# Side-chain replacements in a minibinder against archaeal NusA

An exposed β-strand poses a particular chemical problem. Its backbone offers hydrogen bonds to almost any partner strand, so recognition also depends on fitting the side chains around it. The site considered here, on transcription elongation factor NusA from a Thermoprotei archaeon, presents such a strand, with aliphatic, aromatic and basic groups nearby. All structures and binding outcomes described here are computed, and none has been measured.

Target sequence: MKIPICYFDAKTRTLCPKCLEKFRKGEIGRLDIDLSHDLIEIEEKYVPSLKKLVFHKAVNIDNKLIFLLVKGSRNIKKKEWKIIFRKLMKLGYPKIKIIEVEDMHDVKKIISQVISPARILSISISWYPDESYEYRVRVYKKDLRLLSYSPTIIEEAIYKITNKRIKIIFE

Starting binder sequence: MIVVVRDKDGDEPFRVIFPKLPGGGFYFQVELNVKADLPNLDLTVSKDEDFLTISLSKYTVEIPL

Computed backbone of the complex, before any changes:
């Protein structure tokens, strides 16, 4: 499994200078370190197919929900995911939602994946006279029932993932 | 007033919309083409005496004041 920190750092939970700089910049957090460690252990002991997975980042919402951003989630069978989630639950992690992400720089695609199967109607950015601005993500009003999470949870998740504050608007 | 931004292929990654703002001041919207390659959505705005400069992702437009 490719992880956001060095393999040795994940095994030891000790950050080398490079990973420590990422931590200081907020590019990785304690959750990423702990999940890197625990997922590598699950790969080695229970689910070797995790070798095909790329783990990008995880964000925690209110200690009730973790968004786990990965590439290659389809390389893991449904029954293997069930094993992974059971092991993580026993370690004390809250509910985990897998988000498939090819490129962590693709903010539009990340938003699309987080709200899937709801659909983006449009994206706009409003710039105000006081130089404040707001990202507005318009979603089809009929897709509201397709959201797995409240708009507030989604807005917070996108902020923690991308450092962009969005407002979801149903039209 | 609408300023349409076009790439070298003639496709429109975004447009800038200046609605009539009651009470004065400066307000605009950037509307994205959801099909366009605008990965990071990073917006930067600067203004001098002559121009408003708007950059979104890899595109920059200068709008005369």
């Amino acid at each position: 499994m490719k992880i956001p920190i060095c393999y040795f750092d994940a095994k030891t939970r000790t950050l080398c200078p490079k990973c420590l700089e990422k931590f200081r910049k907020g590019e990785i957090g304690r959750l990423d370190i702990d999940l890197s460690h625990d997922l590598i252990e699950i790969e080695e002991k229970y689910v070797p197919s995790l070798k095909k997975l790329v783990f990008h980042k995880a964000v925690n919402i209110d200690n009730k929900l973790i968004f786990l951003l990965v590439k290659g989630s389809r390389n893991i069978k449904k029954k293997e995911w069930k094993i992974i989630f059971r092991k993580l639950m026993k370690l004390g992690y809250p509910k985990i939602k897998i988000i498939e992400v090819e490129d962590m720089h693709d903010v539009k695609k990340i938003i699309s994946q987080v709200i899937s199967p709801a659909r983006i109607l449009s994206i706009s950015i409003s710039w105000y006279p006081d130089e404040s601005y707001e990202y507005r993500v318009r979603v089809y009003k009929k897709d509201l029932r397709l959201l797995s999470y409240s708009p507030t949870i989604i807005e917070e998740a996108i902020y923690k993932i991308t450092n962009k504050r969005i407002k979801i608007i149903f039209e | 007033m609408i300023v349409v931004v076009r790439d070298k292929d003639g496709d429109e990654p975004f447009r800038v919309i200046f609605p009539k703002l009651p009470g004065g001041g400066f307000y605009f919207q950037v509307e994205l083409n959801v099909k366009a390659d605008l990965p990071n959505l990073d917006l930067t705005v600067s203004k001098d005496e002559d121009f408003l400069t708007i950059s979104l992702s890899k595109y920059t437009v200068e709008i005369p004041l």

The binder has 65 residues, and every residue numbered above 100 below belongs to the target. Initially, binder Phe28, Val30 and Leu32 in the third strand form backbone hydrogen bonds with target Trp127, Ile125 and Ile123, respectively. The following binder loop reaches Val107, Lys108, Tyr135 and Lys164, while Leu43 and Val45 in the fourth strand lie against Trp127. Each step applies script-selected replacements to the baseline, the best design up to that point.

## Step 1: N40S and L41Y

Benchmarked against the baseline, the N40S/L41Y variant ranks lower for predicted binding and is dropped. Both positions are in the binder loop, where Asn40 only grazes the target. Tyr41 keeps the leucine's Val107 contact and backbone hydrogen bond to Tyr135, but exchanges Lys164 for Lys108 and Ile123. Binder Ala36 loses its backbone hydrogen bond to Lys108, suggesting that the larger ring may displace the loop.

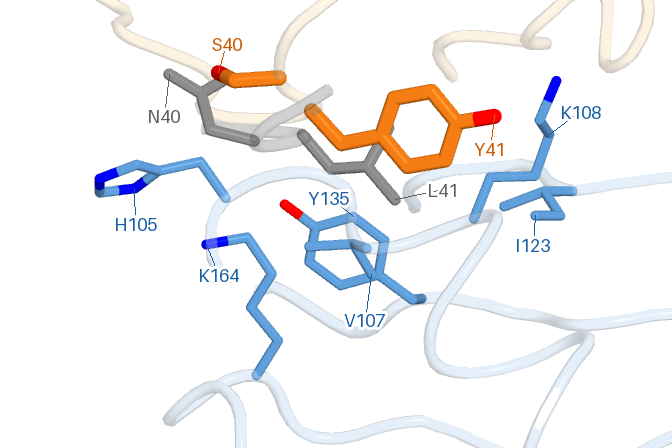
L41Y and N40S near target His105, Val107, Lys108, Ile123, Tyr135 and Lys164, with old side chains gray, new ones orange and target residues blue. Each close-up shows one of several predicted models, with close polar atoms joined by dashes; the text goes by what most predictions agree on, which may be fewer bonds.

## Step 2: L32W, N40E and L41A

Under the L32W/N40E/L41A variant, interaction with the target is predicted to be strongly disfavoured, and the baseline stays. No reliable bound arrangement emerges. Tryptophan may crowd the place that Leu32 occupies against Ile123 and Ile125, while alanine removes most of the Leu41 side chain beside Val107. Neither effect can be separated from the new charge at position 40.

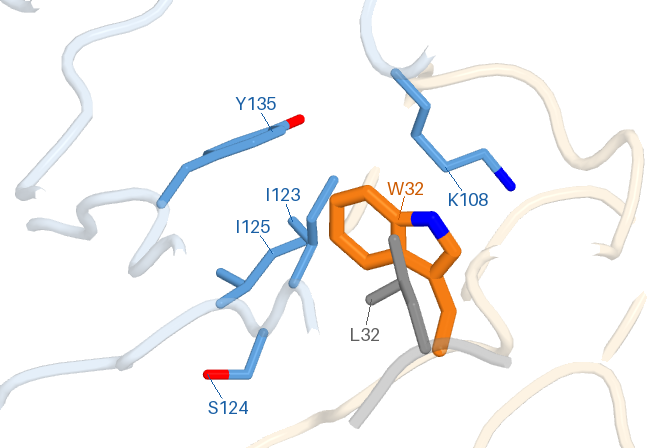
L32W with target Lys108, Ile123, Ser124, Ile125 and Tyr135.

## Step 3: V30I

Once V30I is introduced, the design becomes a tighter binder by prediction and is adopted as the baseline. Ile30 preserves the valine's backbone pairing with target Ile125 and adds side-chain contact with it. Binder Leu56, in the fifth strand, now meets Ile125 as well. Isoleucine retains the β-branching that suits a strand, and its extra carbon probably fills a hydrophobic gap.

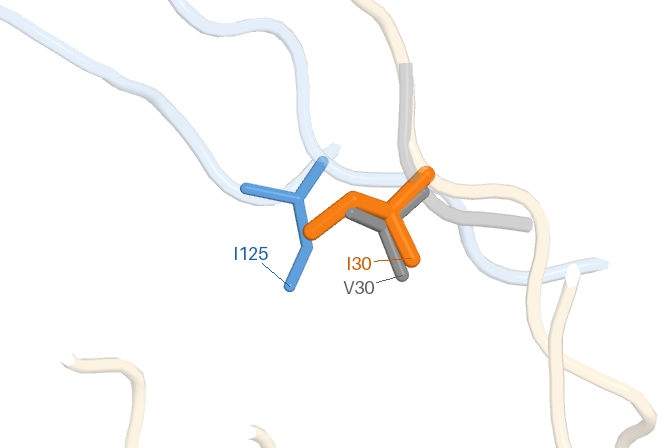
V30I beside target Ile125.

## Step 4: Y27E, I30V and L41R

With Y27E, I30V and L41R, the modelled hold on the target loosens sharply, so the variant is rejected. Glu27 keeps the tyrosine's backbone hydrogen bond to Trp127 but loses its side-chain contact there. Val30 gives up the packing just gained against Ile125. Arg41 finds no lasting partner where leucine touched Val107, Tyr135 and Lys164, possibly because its charge is unwelcome near that lysine. Backbone pairing alone appears insufficient.

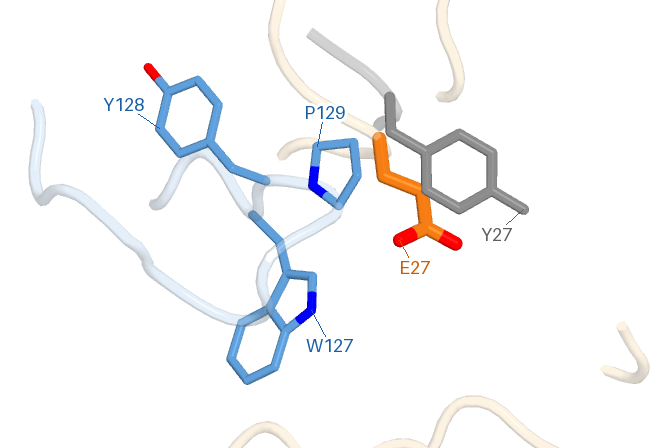
Y27E near target Trp127, Tyr128 and Pro129.

## Step 5: Y27R and D42F

Relative to the baseline, the Y27R/D42F variant ranks much lower for predicted binding and is discarded. Its placement on the target is uncertain. Arginine removes the aromatic ring that rests against Trp127, and phenylalanine cannot form the salt bridge between binder Asp42 and target Lys164. Either loss could contribute.

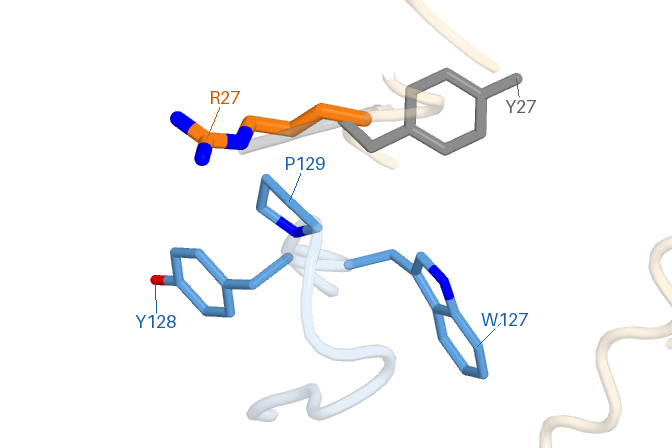
Y27R near target Trp127, Tyr128 and Pro129, with the variant superimposed on the earlier design's pose.

## Step 6: P19F, G25R and V34L

The P19F/G25R/V34L combination is predicted to favour interaction with the target and becomes the baseline. Position 19, in the second strand, stays clear of the target. Arg25 rests against Pro129, which glycine only skimmed, and neighbouring binder Phe26 gains contact with Trp127. In the loop, Leu34 keeps the backbone hydrogen bond to Lys108 and the Ile123 contact, while reaching Ile120 in place of Ser122.

The added nonpolar contact may outweigh the losses, which include hydrogen bonds from binder Gln29 to Ser126 and from Pro39 to Val107. No single replacement can be credited.

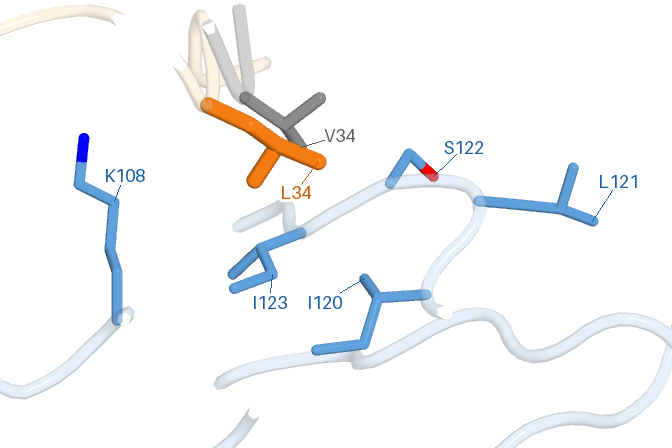
V34L among target Lys108, Ile120, Leu121, Ser122 and Ile123.

## Step 7: F26Y and F28S

Once F26Y and F28S are introduced, the design is expected to be a much weaker binder, and neither is kept. Both original phenylalanines lie against target Trp127. Tyr26 loses that contact and only brushes Tyr128 and Pro129, while Ser28 retains just the backbone pairing. Uncovering the broad, largely nonpolar indole is a plausible cause.

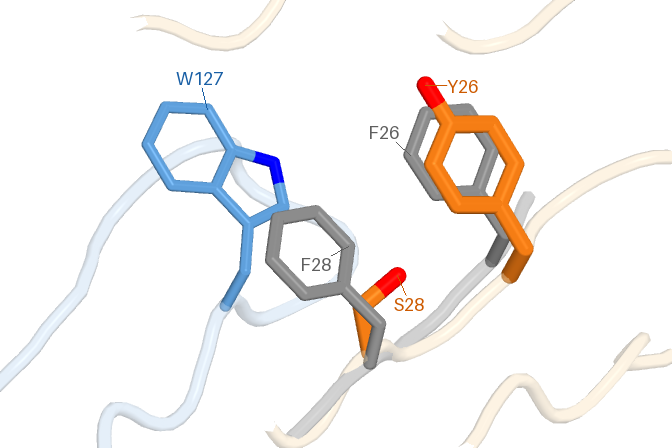
F28S and F26Y around target Trp127.

## Step 8: Q29N and L34M

With Q29N and L34M, the predicted hold on the target tightens, and both enter the baseline. Gln29 lay against Ser124, whereas the shorter Asn29 forms a hydrogen bond to Ser126. Met34 gives up leucine's Ile120 contact and backbone hydrogen bond to Lys108, instead fitting against Lys108, Ser122 and Ile123. Binder Asn40 also gains packing and a hydrogen bond with His105, although Arg25 withdraws from Pro129 and Tyr27 from Trp127. The benefit may come from either replacement or both.

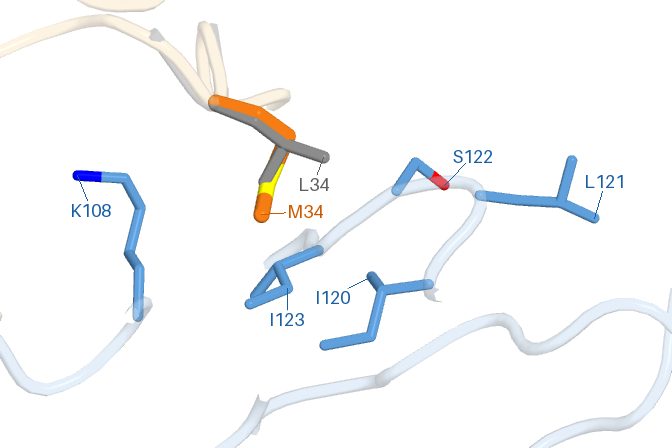
L34M among target Lys108, Ile120, Leu121, Ser122 and Ile123.

## Step 9: I30N and L43W

Benchmarked against the baseline, the I30N/L43W variant ranks far lower for predicted binding and is set aside. It yields no dependable model of the complex. Asparagine puts a polar amide where Ile30 meets Ile125, and tryptophan may be too bulky for the place Leu43 fills against Trp127 and Tyr133.

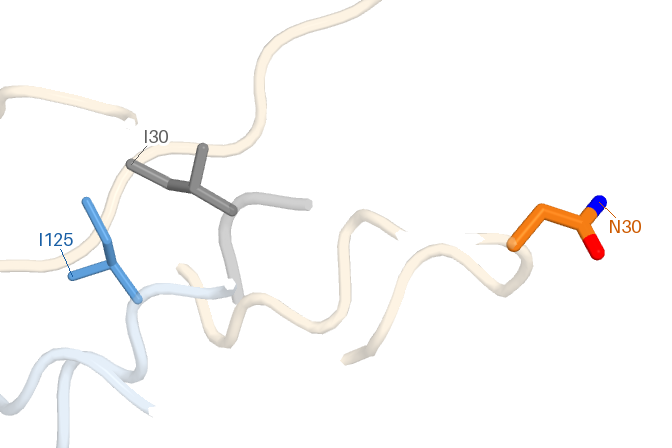
I30N beside target Ile125, with the variant superimposed on the earlier design's pose.

## Step 10: M34V

Under the M34V variant, interaction is predicted to be disfavoured, so methionine stays. Valine still touches Ser122 and Ile123 but trades packing against Lys108 for a backbone hydrogen bond. Binder Asn40 loses a hydrogen bond to His105, and the return of the Leu32–Ile125 and Pro39–Val107 contacts does not compensate. Methionine's long, flexible chain probably suits the aliphatic stem of the lysine better.

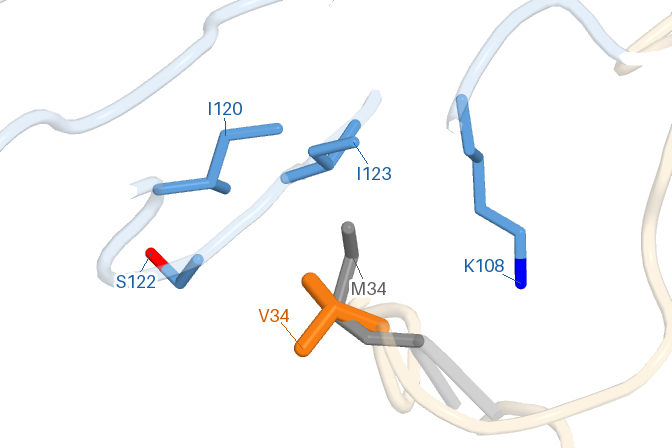
M34V among target Lys108, Ile120, Ser122 and Ile123.

## Step 11: N40H and S46K

Once N40H and S46K are introduced, the design is predicted to be neither an appreciably tighter nor a weaker binder, and the baseline stands. His40 preserves the backbone hydrogen bonds to His105 and Lys164 and still lies against His105, but lacks asparagine's side-chain hydrogen bond. That bond therefore appears dispensable here. Position 46, in the fourth strand, has no lasting target contact with either residue.

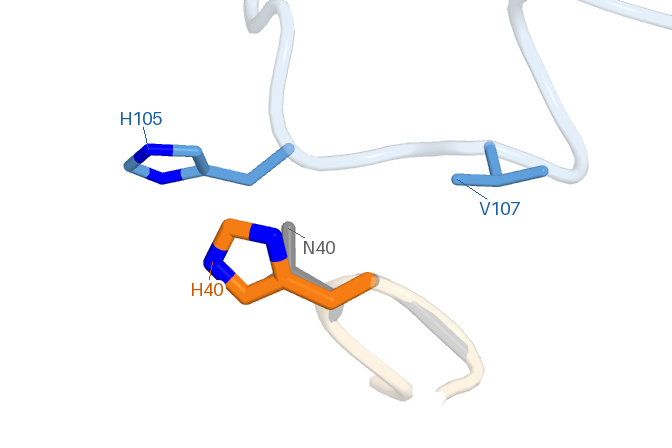
N40H near target His105 and Val107.

## Step 12: I30K, A36I and L43F

With I30K, A36I and L43F, the computed hold loosens greatly, and all are rejected. The variant cannot be placed on the target with confidence. Lysine brings a charge to the hydrophobic Ile125 contact, isoleucine adds bulk where Ala36 bonds to Lys108 through its backbone, and phenylalanine puts a rigid ring beside Trp127 and Tyr133. Their individual costs are unresolved.

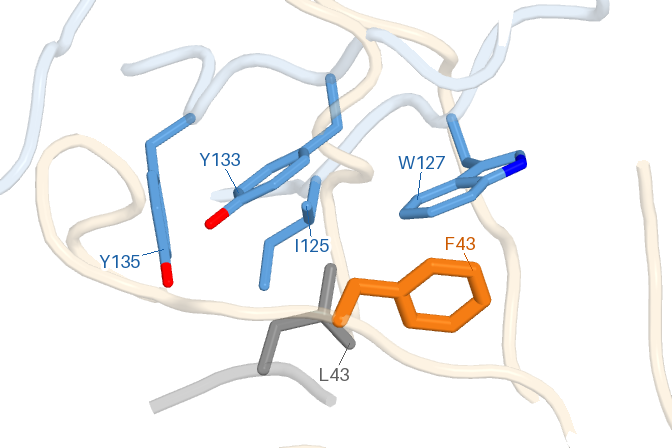
L43F near target Ile125, Trp127, Tyr133 and Tyr135, with the variant superimposed on the earlier design's pose.

## Step 13: L43H

Against the baseline, the L43H variant ranks lower for predicted binding, and leucine is retained. Histidine keeps the Trp127 and Tyr133 contacts, adds Ile125 and Tyr135, and forms hydrogen bonds to Trp127 and Tyr135. Elsewhere, binder Phe26 leaves Trp127 and the Asn40 side chain leaves His105. Burying a polar ring may cost more than its hydrogen bonds repay, so additional contacts need not mean a better design.

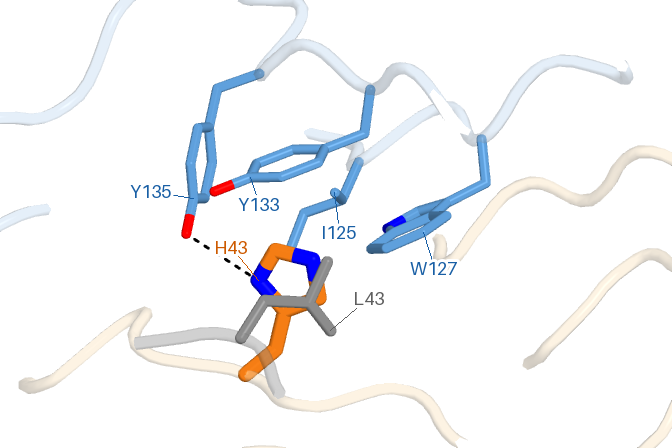
L43H among target Ile125, Trp127, Tyr133 and Tyr135.

## Step 14: F26K, I30L and M34S

The F26K/I30L/M34S combination is predicted to disfavour interaction strongly and is not carried forward. No trustworthy binding geometry is found. Lysine removes a ring from Trp127, leucine alters the branching against Ile125, and serine is probably too short to cover Lys108 and Ile123 as methionine does. The result says little about I30L alone.

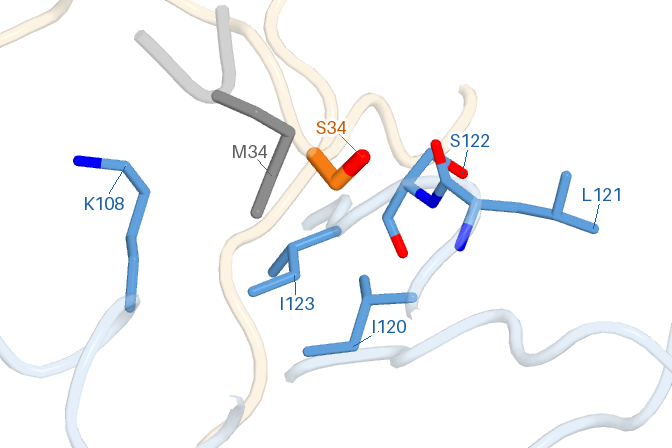
M34S near target Lys108, Ile120, Leu121, Ser122 and Ile123, with the variant superimposed on the earlier design's pose.

## Step 15: N40H and K47R

Once N40H and K47R are introduced, the design is expected to bind about as tightly as the baseline, which remains in place. His40 again keeps its backbone hydrogen bonds and its packing with His105 while forgoing the side-chain hydrogen bond. K47R conserves charge at a fourth-strand position that does not engage the target.

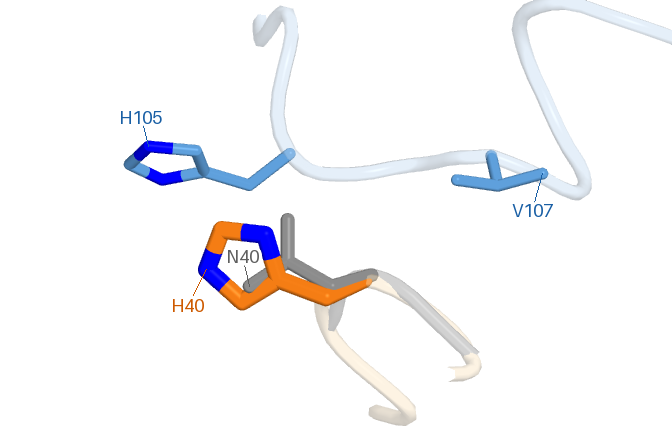
N40H beside target His105 and Val107.

## Step 16: R25V, F26V and P39E

With R25V, F26V and P39E, the modelled hold loosens, and the variant is dropped. Val25 sits closer against Pro129 than arginine did, and Glu39 forms a backbone hydrogen bond with Val107, where proline only grazed His105. However, Val26 scarcely reaches Trp127, binder Leu21 leaves Pro129, and Asn40 loses its side-chain contacts with His105. These losses appear to dominate.

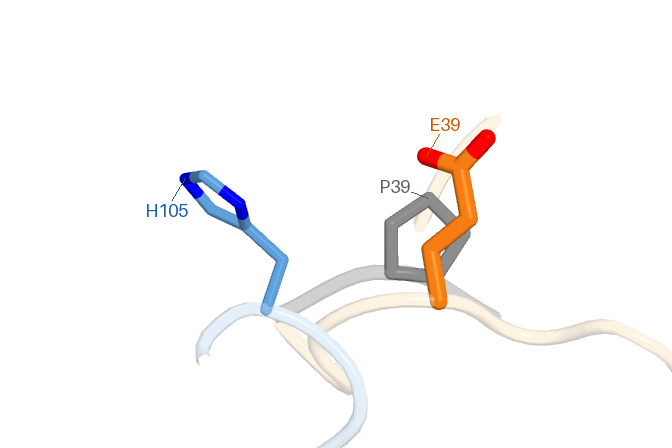
P39E near target His105.

## Step 17: F26I, L38V and L56I

Benchmarked against the baseline, the F26I/L38V/L56I variant ranks much lower for predicted binding and is rejected. Ile26 only skims Trp127, and Ile56 largely loses leucine's contact with Ile125. Loop position 38 is marginal before and after. Binder Tyr27 regains Trp127, but the Asn40 side chain again leaves His105. All three replacements are hydrophobic, which suggests that shape and reach also matter.

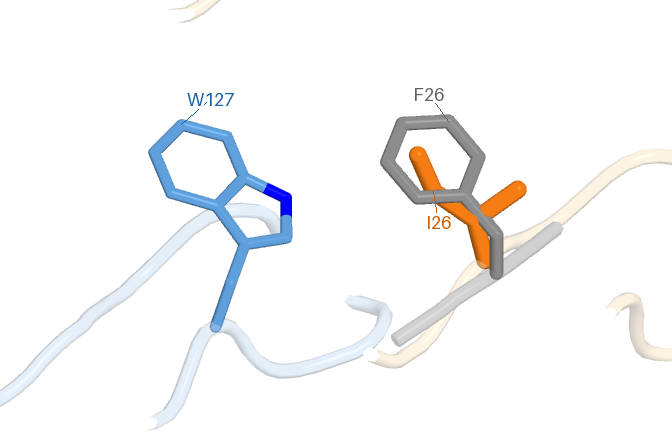
F26I beside target Trp127.

## Step 18: F28A, M34L and N40G

Under the F28A/M34L/N40G variant, interaction is predicted to be disfavoured, and the baseline is unchanged. Ala28 keeps backbone pairing with Trp127 without covering its ring. Leu34 touches Ile123 and gains a backbone hydrogen bond to Lys108, but loses methionine's packing against Lys108 and Ser122. Gly40 retains only backbone bonds. New contacts from binder Arg25, Tyr27 and Leu38 apparently fail to offset these losses.

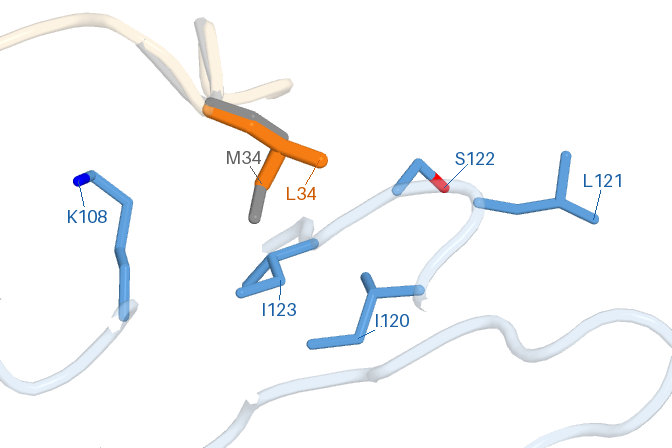
M34L among target Lys108, Ile120, Leu121, Ser122 and Ile123.

## The resulting design and the requirements of the site

The best design is that of step 8, which differs from the start by P19F, G25R, Q29N, V30I and V34M. Its predicted binding is far better than the starting design's, and its interface is modelled with confidence.

Final binder sequence: MIVVVRDKDGDEPFRVIFFKLPGGRFYFNIELNMKADLPNLDLTVSKDEDFLTISLSKYTVEIPL

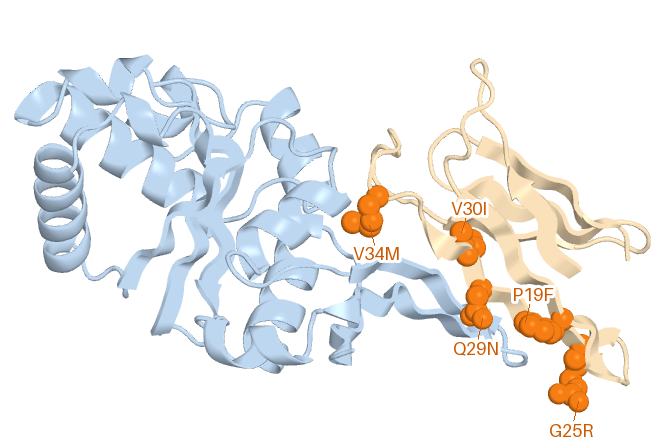
The whole final complex, with the target pale blue, the binder pale orange and side chains that differ from the start shown as orange spheres.

The predictions favour a binder strand that pairs through positions 28, 30 and 32 with target Trp127, Ile125 and Ile123, backed by well-fitted nonpolar side chains. Single replacements give the clearest preferences: isoleucine over valine at 30, methionine over valine at 34, and leucine over histidine at 43. Evidence from combined replacements supports phenylalanines at 26 and 28 against Trp127, tyrosine at 27 near Tyr128 and Pro129, and leucines at 32, 41 and 56.

The favoured design also has Asn29 bonded to Ser126, Asp42 paired with Lys164, and loop backbone bonds to His105, Lys108, Tyr135 and Lys164, though their separate contributions are untested. Position 40 appears to accept asparagine or histidine, and positions 46 and 47 seem tolerant. The predictions argue against shrinking the rings around Trp127, placing polar or charged groups in the hydrophobic contacts, and introducing bulky rings at 32, 41 or 43.